User: The target is a bacterial protein containing a FeoA-like domain, a family associated with ferrous iron transport. What site does this 86-residue minibinder face?

Target: MPHADPRSARNGRGRLVSTPVATPSLDQLRPGGRGRITRIDGEDGLVQRLMEMGLLEGEEVEVVGFAPMGDPMEVRLGDYRLSLRRVEAARVHVEPL

Starting binder: MKKIVRFRKEDIEEKDFDEEDDIADLRLRNKEGDVLLLRAIIDPDEGAAYLTAFLPTKGVSSPMQRVPLEVVKKYLNGEVEFEIDQ

Structure prediction before any mutation:
Amino acid sequence: MPHADPRSARNGRGRLVSTPVATPSLDQLRPGGRGRITRIDGEDGLVQRLMEMGLLEGEEVEVVGFAPMGDPMEVRLGDYRLSLRRVEAARVHVEPL
Amino acid sequence: MKKIVRFRKEDIEEKDFDEEDDIADLRLRNKEGDVLLLRAIIDPDEGAAYLTAFLPTKGVSSPMQRVPLEVVKKYLNGEVEFEIDQ
Repeated sequence: MPHADPRSARNGRGRLVSTPVATPSLDQLRPGGRGRITRIDGEDGLVQRLMEMGLLEGEEVEVVGFAPMGDPMEVRLGDYRLSLRRVEAARVHVEPL
Repeated sequence: MKKIVRFRKEDIEEKDFDEEDDIADLRLRNKEGDVLLLRAIIDPDEGAAYLTAFLPTKGVSSPMQRVPLEVVKKYLNGEVEFEIDQ
């Protein structure tokens, strides 16, 4: 006989809260969209190179546009432009401005 | 007035290739002390690549350009001429 145990819910501490909208990643902004970098996911060599190229927390970034197939995309960091694979941009979380 | 900033193979300080995503990243420094940051995102099925180039020592950047692989192979060998307005 399966044990339907309503007391299991009592032992977990849960409540319904409004779910905050997750911050978007850079690849989710439209052309002309701007964001401030809040977090970059990962610790691999690709992310390290992105950071060395200036993709850093607190920096402002703008999506300039996308190649016709949707990848790569072009972004602007201050006065310079950088091409990104969408998988790279997806690691970059932004607060939209 | 236009100026050509030139780089060649021995100017390559760092070269990295991400085979999974077909990304090449180069840093070059010539004898004049100019620095070039070059990124190529390669689409081998189209026979082309998407390039961006930035000279932080001059504060000049190129827009993203689609170029044939033969051109990108020359750039990835460090043979780069970058035209700037002075």

Expert: The site centres on the target's strand from Tyr80 to Leu84 and the adjoining Arg85. Around it lie helices bearing Arg49, Met53 and Glu88, and a loop bearing Ala67 and Pro72. The binder meets it mainly with beta strands. All structures and binding outcomes here are computed predictions, not measurements.

User: What happens with tryptophan in place of both Asp22 and Ser61 of the binder?

Expert: This mutant ranks lower than the start. Position 22, in strand 3, only grazes the target's Arg85 either way. In strand 6, Ser61 hydrogen-bonds to the backbone of the target's Arg81, whereas tryptophan bonds to that of Asp79 and lies against Asp79, Tyr80 and Arg81. The binder's Asp18 also loses its salt bridge to the target's Arg49. Neither replacement can be blamed alone.

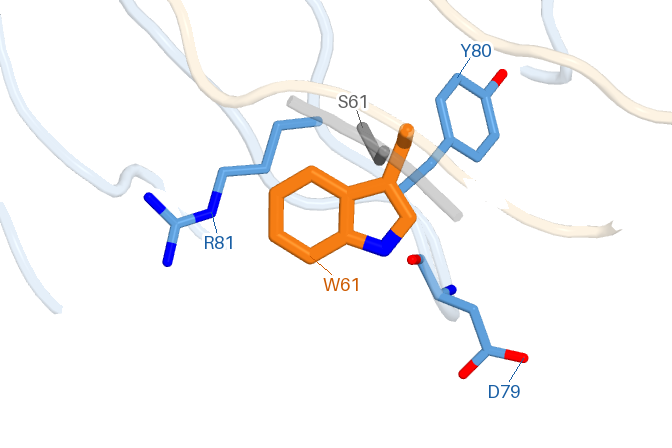
Tryptophan in place of Ser61, with the old side chain gray, the new one orange and the target's Asp79, Tyr80 and Arg81 blue. Only one of the repeated predictions is pictured each time, with dashes for its possible hydrogen bonds; the text counts only contacts that most of the models share.

User: What about aspartate in place of Ile41?

Expert: It is predicted to bind far more weakly. Ile41, in strand 4, nestles against the target's Pro72, Ser83, Leu84 and Arg85. The mutant cannot be placed reliably on the target, plausibly because burying a charge there is costly.

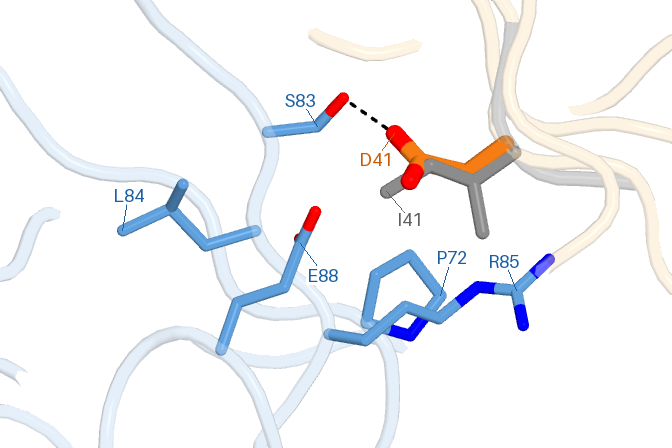
Aspartate in place of Ile41, with the target's Pro72, Ser83, Leu84 and Arg85.

User: And proline in place of Glu46?

Expert: The ranking is essentially unchanged. This loop glutamate only brushes the target's Met69, and proline makes no lasting contact, so little seems to be at stake. The starting design remains the current lead.

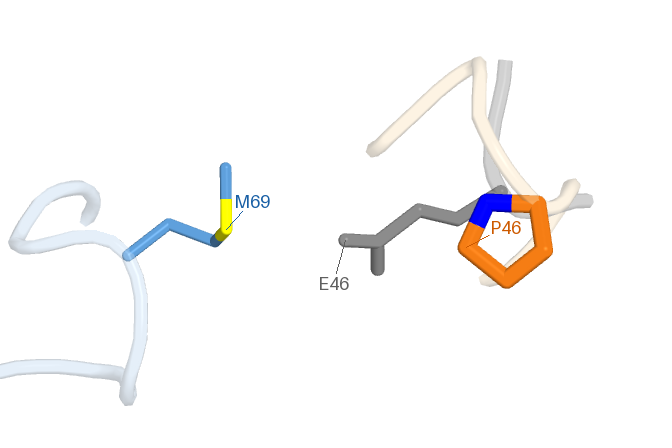
Proline in place of Glu46, with the target's Met69.

User: How does tyrosine in place of Ile41 fare?

Expert: It underperforms badly in silico. No dependable bound structure emerges to compare with isoleucine's packing against the target's Pro72 and central strand. The ring may be too bulky, which, taken with the aspartate result, suggests this spot needs a compact, nonpolar side chain.

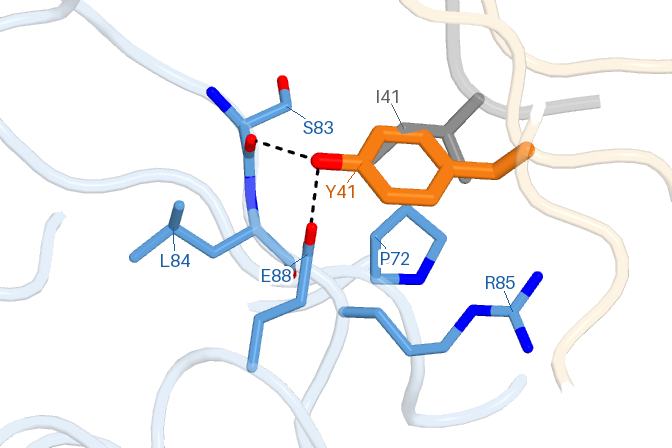
Tyrosine in place of Ile41, with the target's Pro72, Ser83, Leu84 and Arg85.

User: What does glutamate in place of Asp43 do?

Expert: This mutant is predicted to bind more tightly and becomes the current lead. Asp43, in strand 4, has no consistent partner on the target. Glutamate, one methylene longer, forms a salt bridge with the target's Arg85. It also approaches the target's negatively charged Asp71, but the attraction apparently outweighs that repulsion.

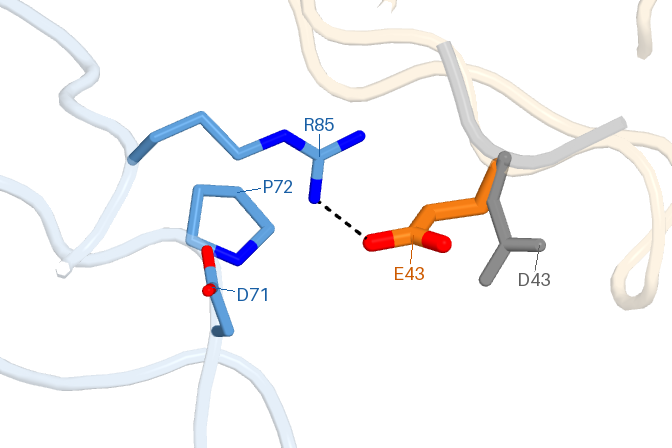
Glutamate in place of Asp43, with the target's Asp71, Pro72 and Arg85.

User: And histidine in place of Pro63?

Expert: It ranks lower than the current lead. Pro63 sits in a loop, just skimming the target's Glu74 and Arg81. Histidine hydrogen-bonds to Arg81 and rests against it, but the binder's Thr52 loses its packing with the target's Arg81 and Leu82. The new contact may come at the expense of existing ones.

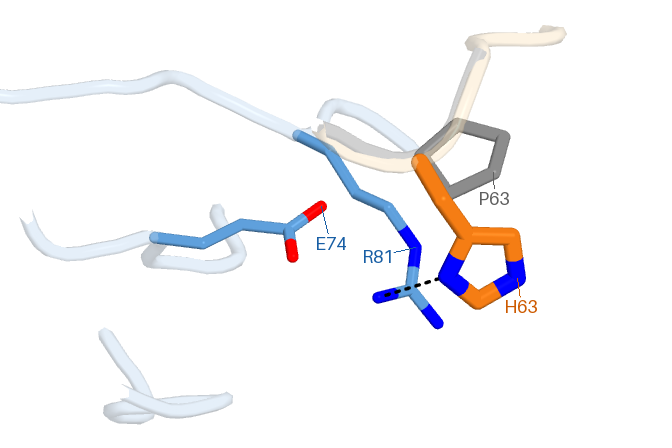
Histidine in place of Pro63, with the target's Glu74 and Arg81.

User: What about tyrosine in place of Ile42?

Expert: The mutant is predicted to bind worse. This strand 4 position hydrogen-bonds to the target's Arg85 through its own backbone, and tyrosine preserves that bond. The binder's Thr52 slips off the target's Arg81, but the local contacts do not explain the decline.

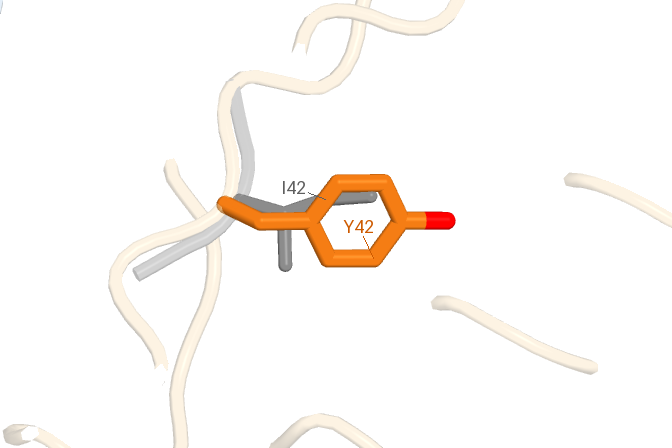
Tyrosine in place of Ile42, with no target residue near enough to show.

User: How does leucine in place of Pro63 do?

Expert: It ranks far lower. Leucine leans on the target's Arg81, which proline only skims, while the binder's Thr52 loses that contact and its Glu43 loses the bridge to the target's Arg85. Since histidine also underperforms, proline's small, rigid ring may help hold the loop in a shape that suits its neighbours.

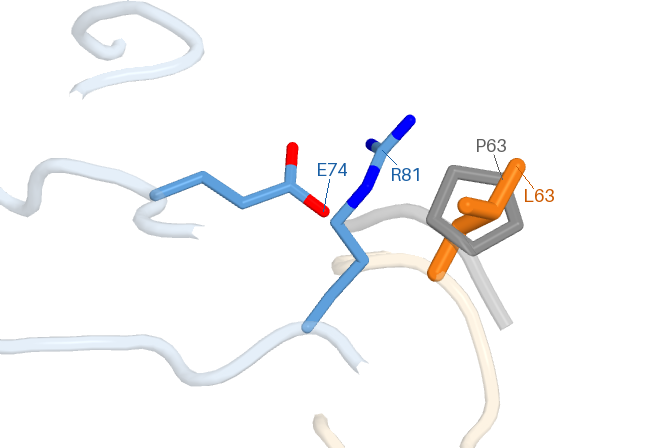
Leucine in place of Pro63, with the target's Glu74 and Arg81.

User: And asparagine in place of Met64?

Expert: Predicted binding is much weaker. Met64, in the same loop, lies against the target's Glu74 and Ser83 and hydrogen-bonds to Glu74 through its backbone. Asparagine retains only the Glu74 packing, and the binder's Glu43 loses its salt bridge too. A short, polar side chain probably cannot fill the space methionine occupies.

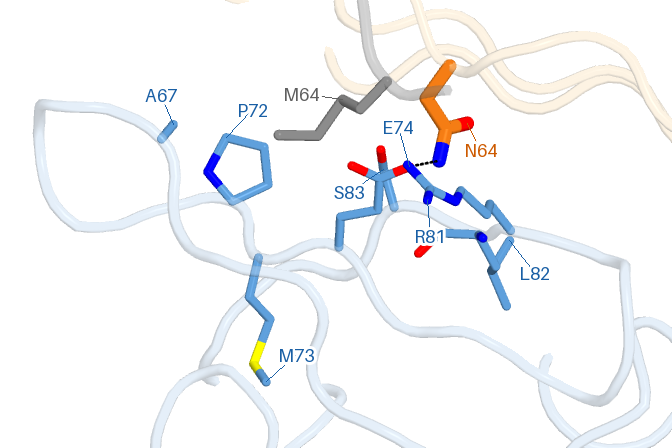
Asparagine in place of Met64, with target residues including Pro72, Glu74 and Ser83.

User: What happens with leucine in place of Asp21?

Expert: It outperforms the current lead in silico and is carried forward alongside Glu43. This loop position keeps its backbone hydrogen bond to the target's Arg85, and leucine adds contact with the target's Val87. The gain likely comes from pairing two nonpolar side chains, which aspartate cannot offer.

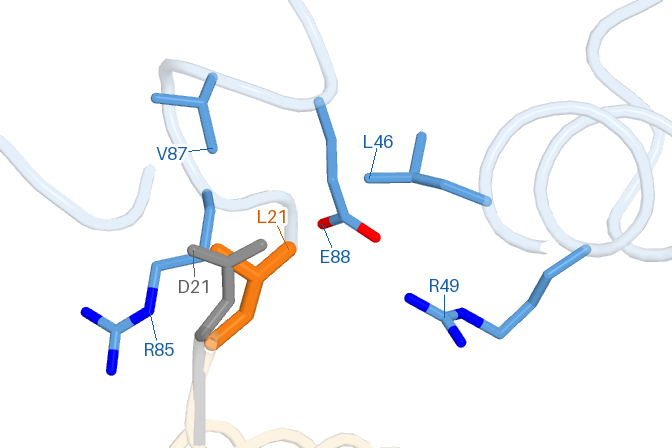
Leucine in place of Asp21, with target residues including Arg85, Val87 and Glu88.

User: What about methionine in place of Arg39?

Expert: This mutant is predicted to bind far worse. Arg39, in strand 4, rests on the target's Met53, hydrogen-bonds to the backbone of Ser83 and forms a salt bridge with Glu88. Methionine touches Met53, Leu82 and Ser83 but makes neither polar link, and the binder's Thr52 also loses its bond to the Ser83 backbone. Added packing seems a poor substitute for that network.

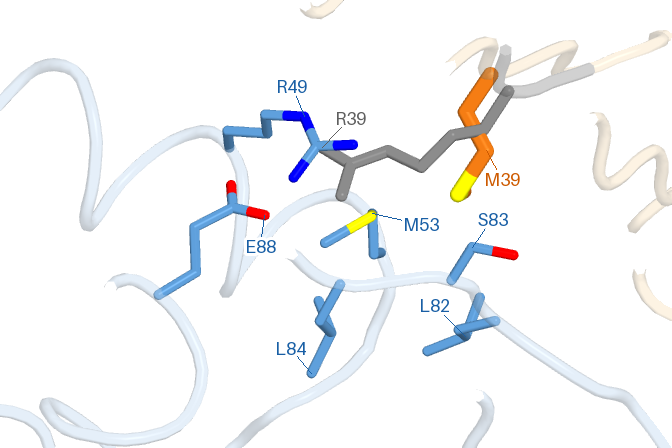
Methionine in place of Arg39, with target residues including Met53, Leu82, Ser83 and Glu88.

User: And glutamine in place of Phe54?

Expert: It ranks higher, making this mutant the current lead. Phe54, in strand 5, sits against the target's Tyr80. Glutamine keeps that contact, adds one with the target's Met53, and hydrogen-bonds to the backbones of Met53 and Arg81. An amide can both donate and accept hydrogen bonds, so it probably satisfies backbone groups that a phenyl ring cannot.

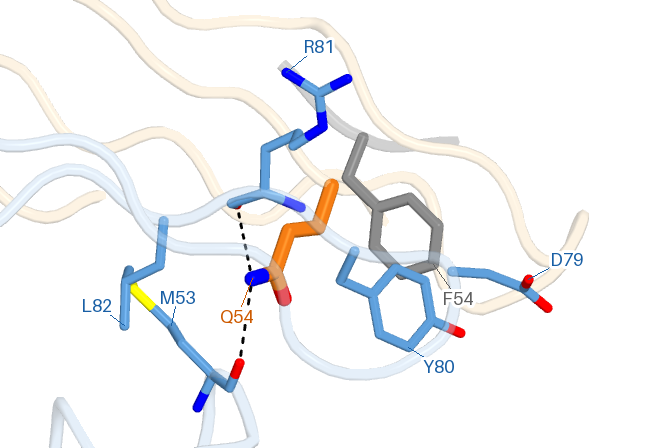
Glutamine in place of Phe54, with target residues including Met53, Tyr80 and Arg81.

User: What does phenylalanine in place of Leu38 do?

Expert: Predicted binding stays about level, and the replacement is not kept. Leu38, in strand 4, hardly reaches the target's Met53, and phenylalanine finds no stable contact. The binder's Thr52 loses its packing with the target's Arg81 here too, so that loss alone is unlikely to explain the earlier declines.

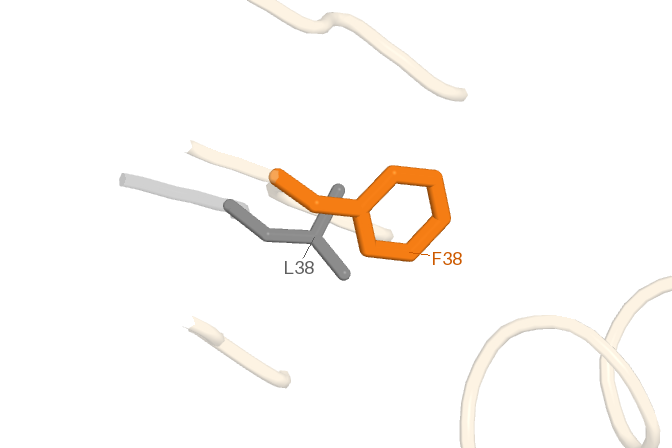
Phenylalanine in place of Leu38, with no target residue near enough to show.

User: How about histidine in place of Leu51?

Expert: It ranks about the same, so the current lead stands. Either side chain at this strand 5 position only grazes the target's Ser83. The binder's Met64 gains contact with the target's Met73, while its Glu43 loses both the Arg85 bridge and its closeness to Asp71. These shifts may offset one another.

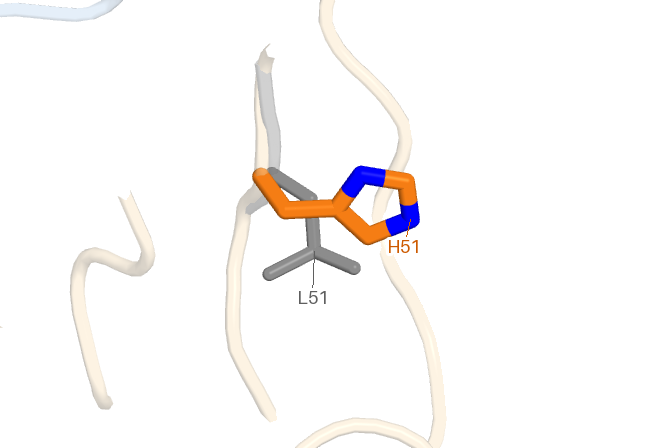
Histidine in place of Leu51, with no target residue near enough to show.

User: What happens with valine in place of both Asp16 and Ile23?

Expert: The pair is predicted to bind better, and both join the current lead. In strand 2, Val16 lies against the target's Arg49, as the aspartate does in the previous lead. In strand 3, Ile23 contacts the target's Arg85 and Glu88, whereas the smaller valine only brushes Arg85. Meanwhile the binder's Leu21 settles against Glu88, and its Arg39 is no longer near the target's positive Arg49. Relief of that repulsion may help, but neither replacement can be credited separately.

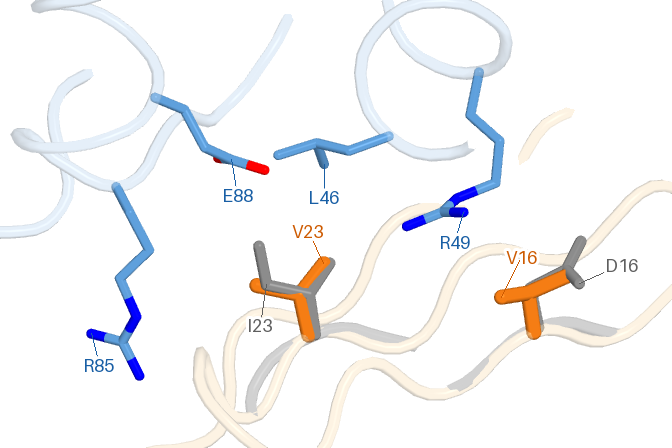
Valine in place of both Asp16 and Ile23, with the target's Leu46, Arg49, Arg85 and Glu88.

User: And tryptophan in place of both Tyr50 and Pro63?

Expert: This mutant underperforms by a wide margin in silico. Tyr50, in strand 5, covers the target's Ala67 and Pro72, and tryptophan extends that contact to Pro68. Trp63 presses on the target's Arg81, which the binder's Thr52 again lets go, and the binder's Arg39 is back near the target's Arg49. The result resembles the other Pro63 mutants, though the effect of Trp50 cannot be separated.

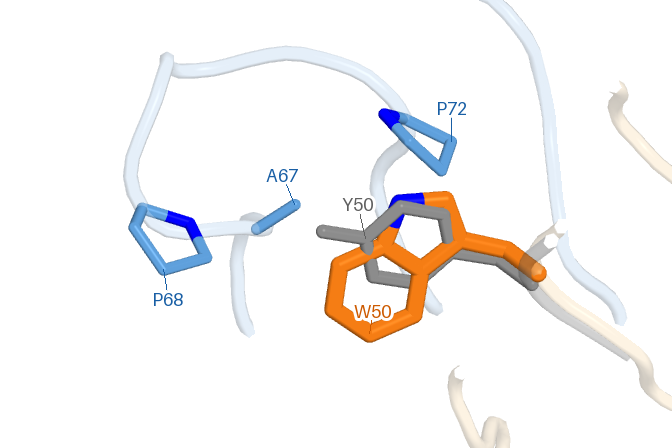
Tryptophan in place of Tyr50, with the target's Ala67, Pro68 and Pro72.

User: Which design ranks highest overall?

Expert: It is the one carrying Val16, Leu21, Val23, Glu43 and Gln54, which is predicted to bind far better than the start, with a confidently modelled interface.

Its sequence: MKKIVRFRKEDIEEKVFDEELDVADLRLRNKEGDVLLLRAIIEPDEGAAYLTAQLPTKGVSSPMQRVPLEVVKKYLNGEVEFEIDQ

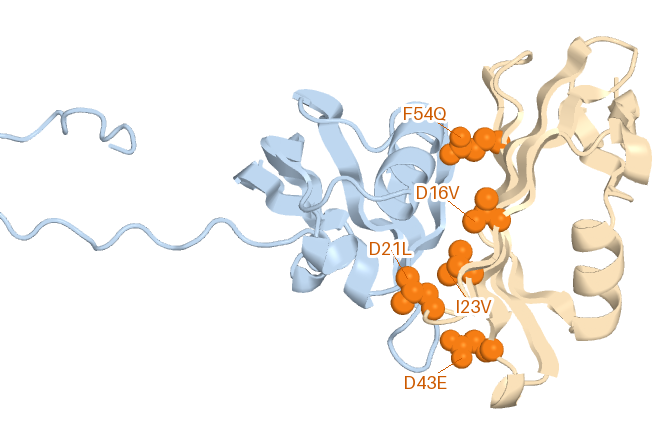
The whole final complex, with the target pale blue, the binder pale orange and the side chains that differ from the start as orange spheres.

User: What does this target want from a binder?

Expert: The predictions favor close packing and hydrogen bonds along the target's central strand. On the binder, that means a compact, nonpolar Ile41, a long Met64, an Arg39 linking the target's Ser83 and Glu88, and an amide at position 54 that reaches the target's backbone. The binder's Tyr50, Thr52 and Ser61 also line this surface, although no mutant isolates their contributions.

Around that core, they favor a nonpolar side chain at binder position 21, an acid at 43 long enough to reach the target's Arg85, and valines at 16 and 23 taken together. In the final model, the binder's Asp25 and Arg27 also form salt bridges with the target's Arg49 and Glu52.

They disfavor aspartate or a bulky ring at binder position 41, tyrosine at 42, a short polar residue at 64, loss of arginine's polar links at 39, and larger residues in place of Pro63. Added contacts appear most useful when they leave the existing network intact.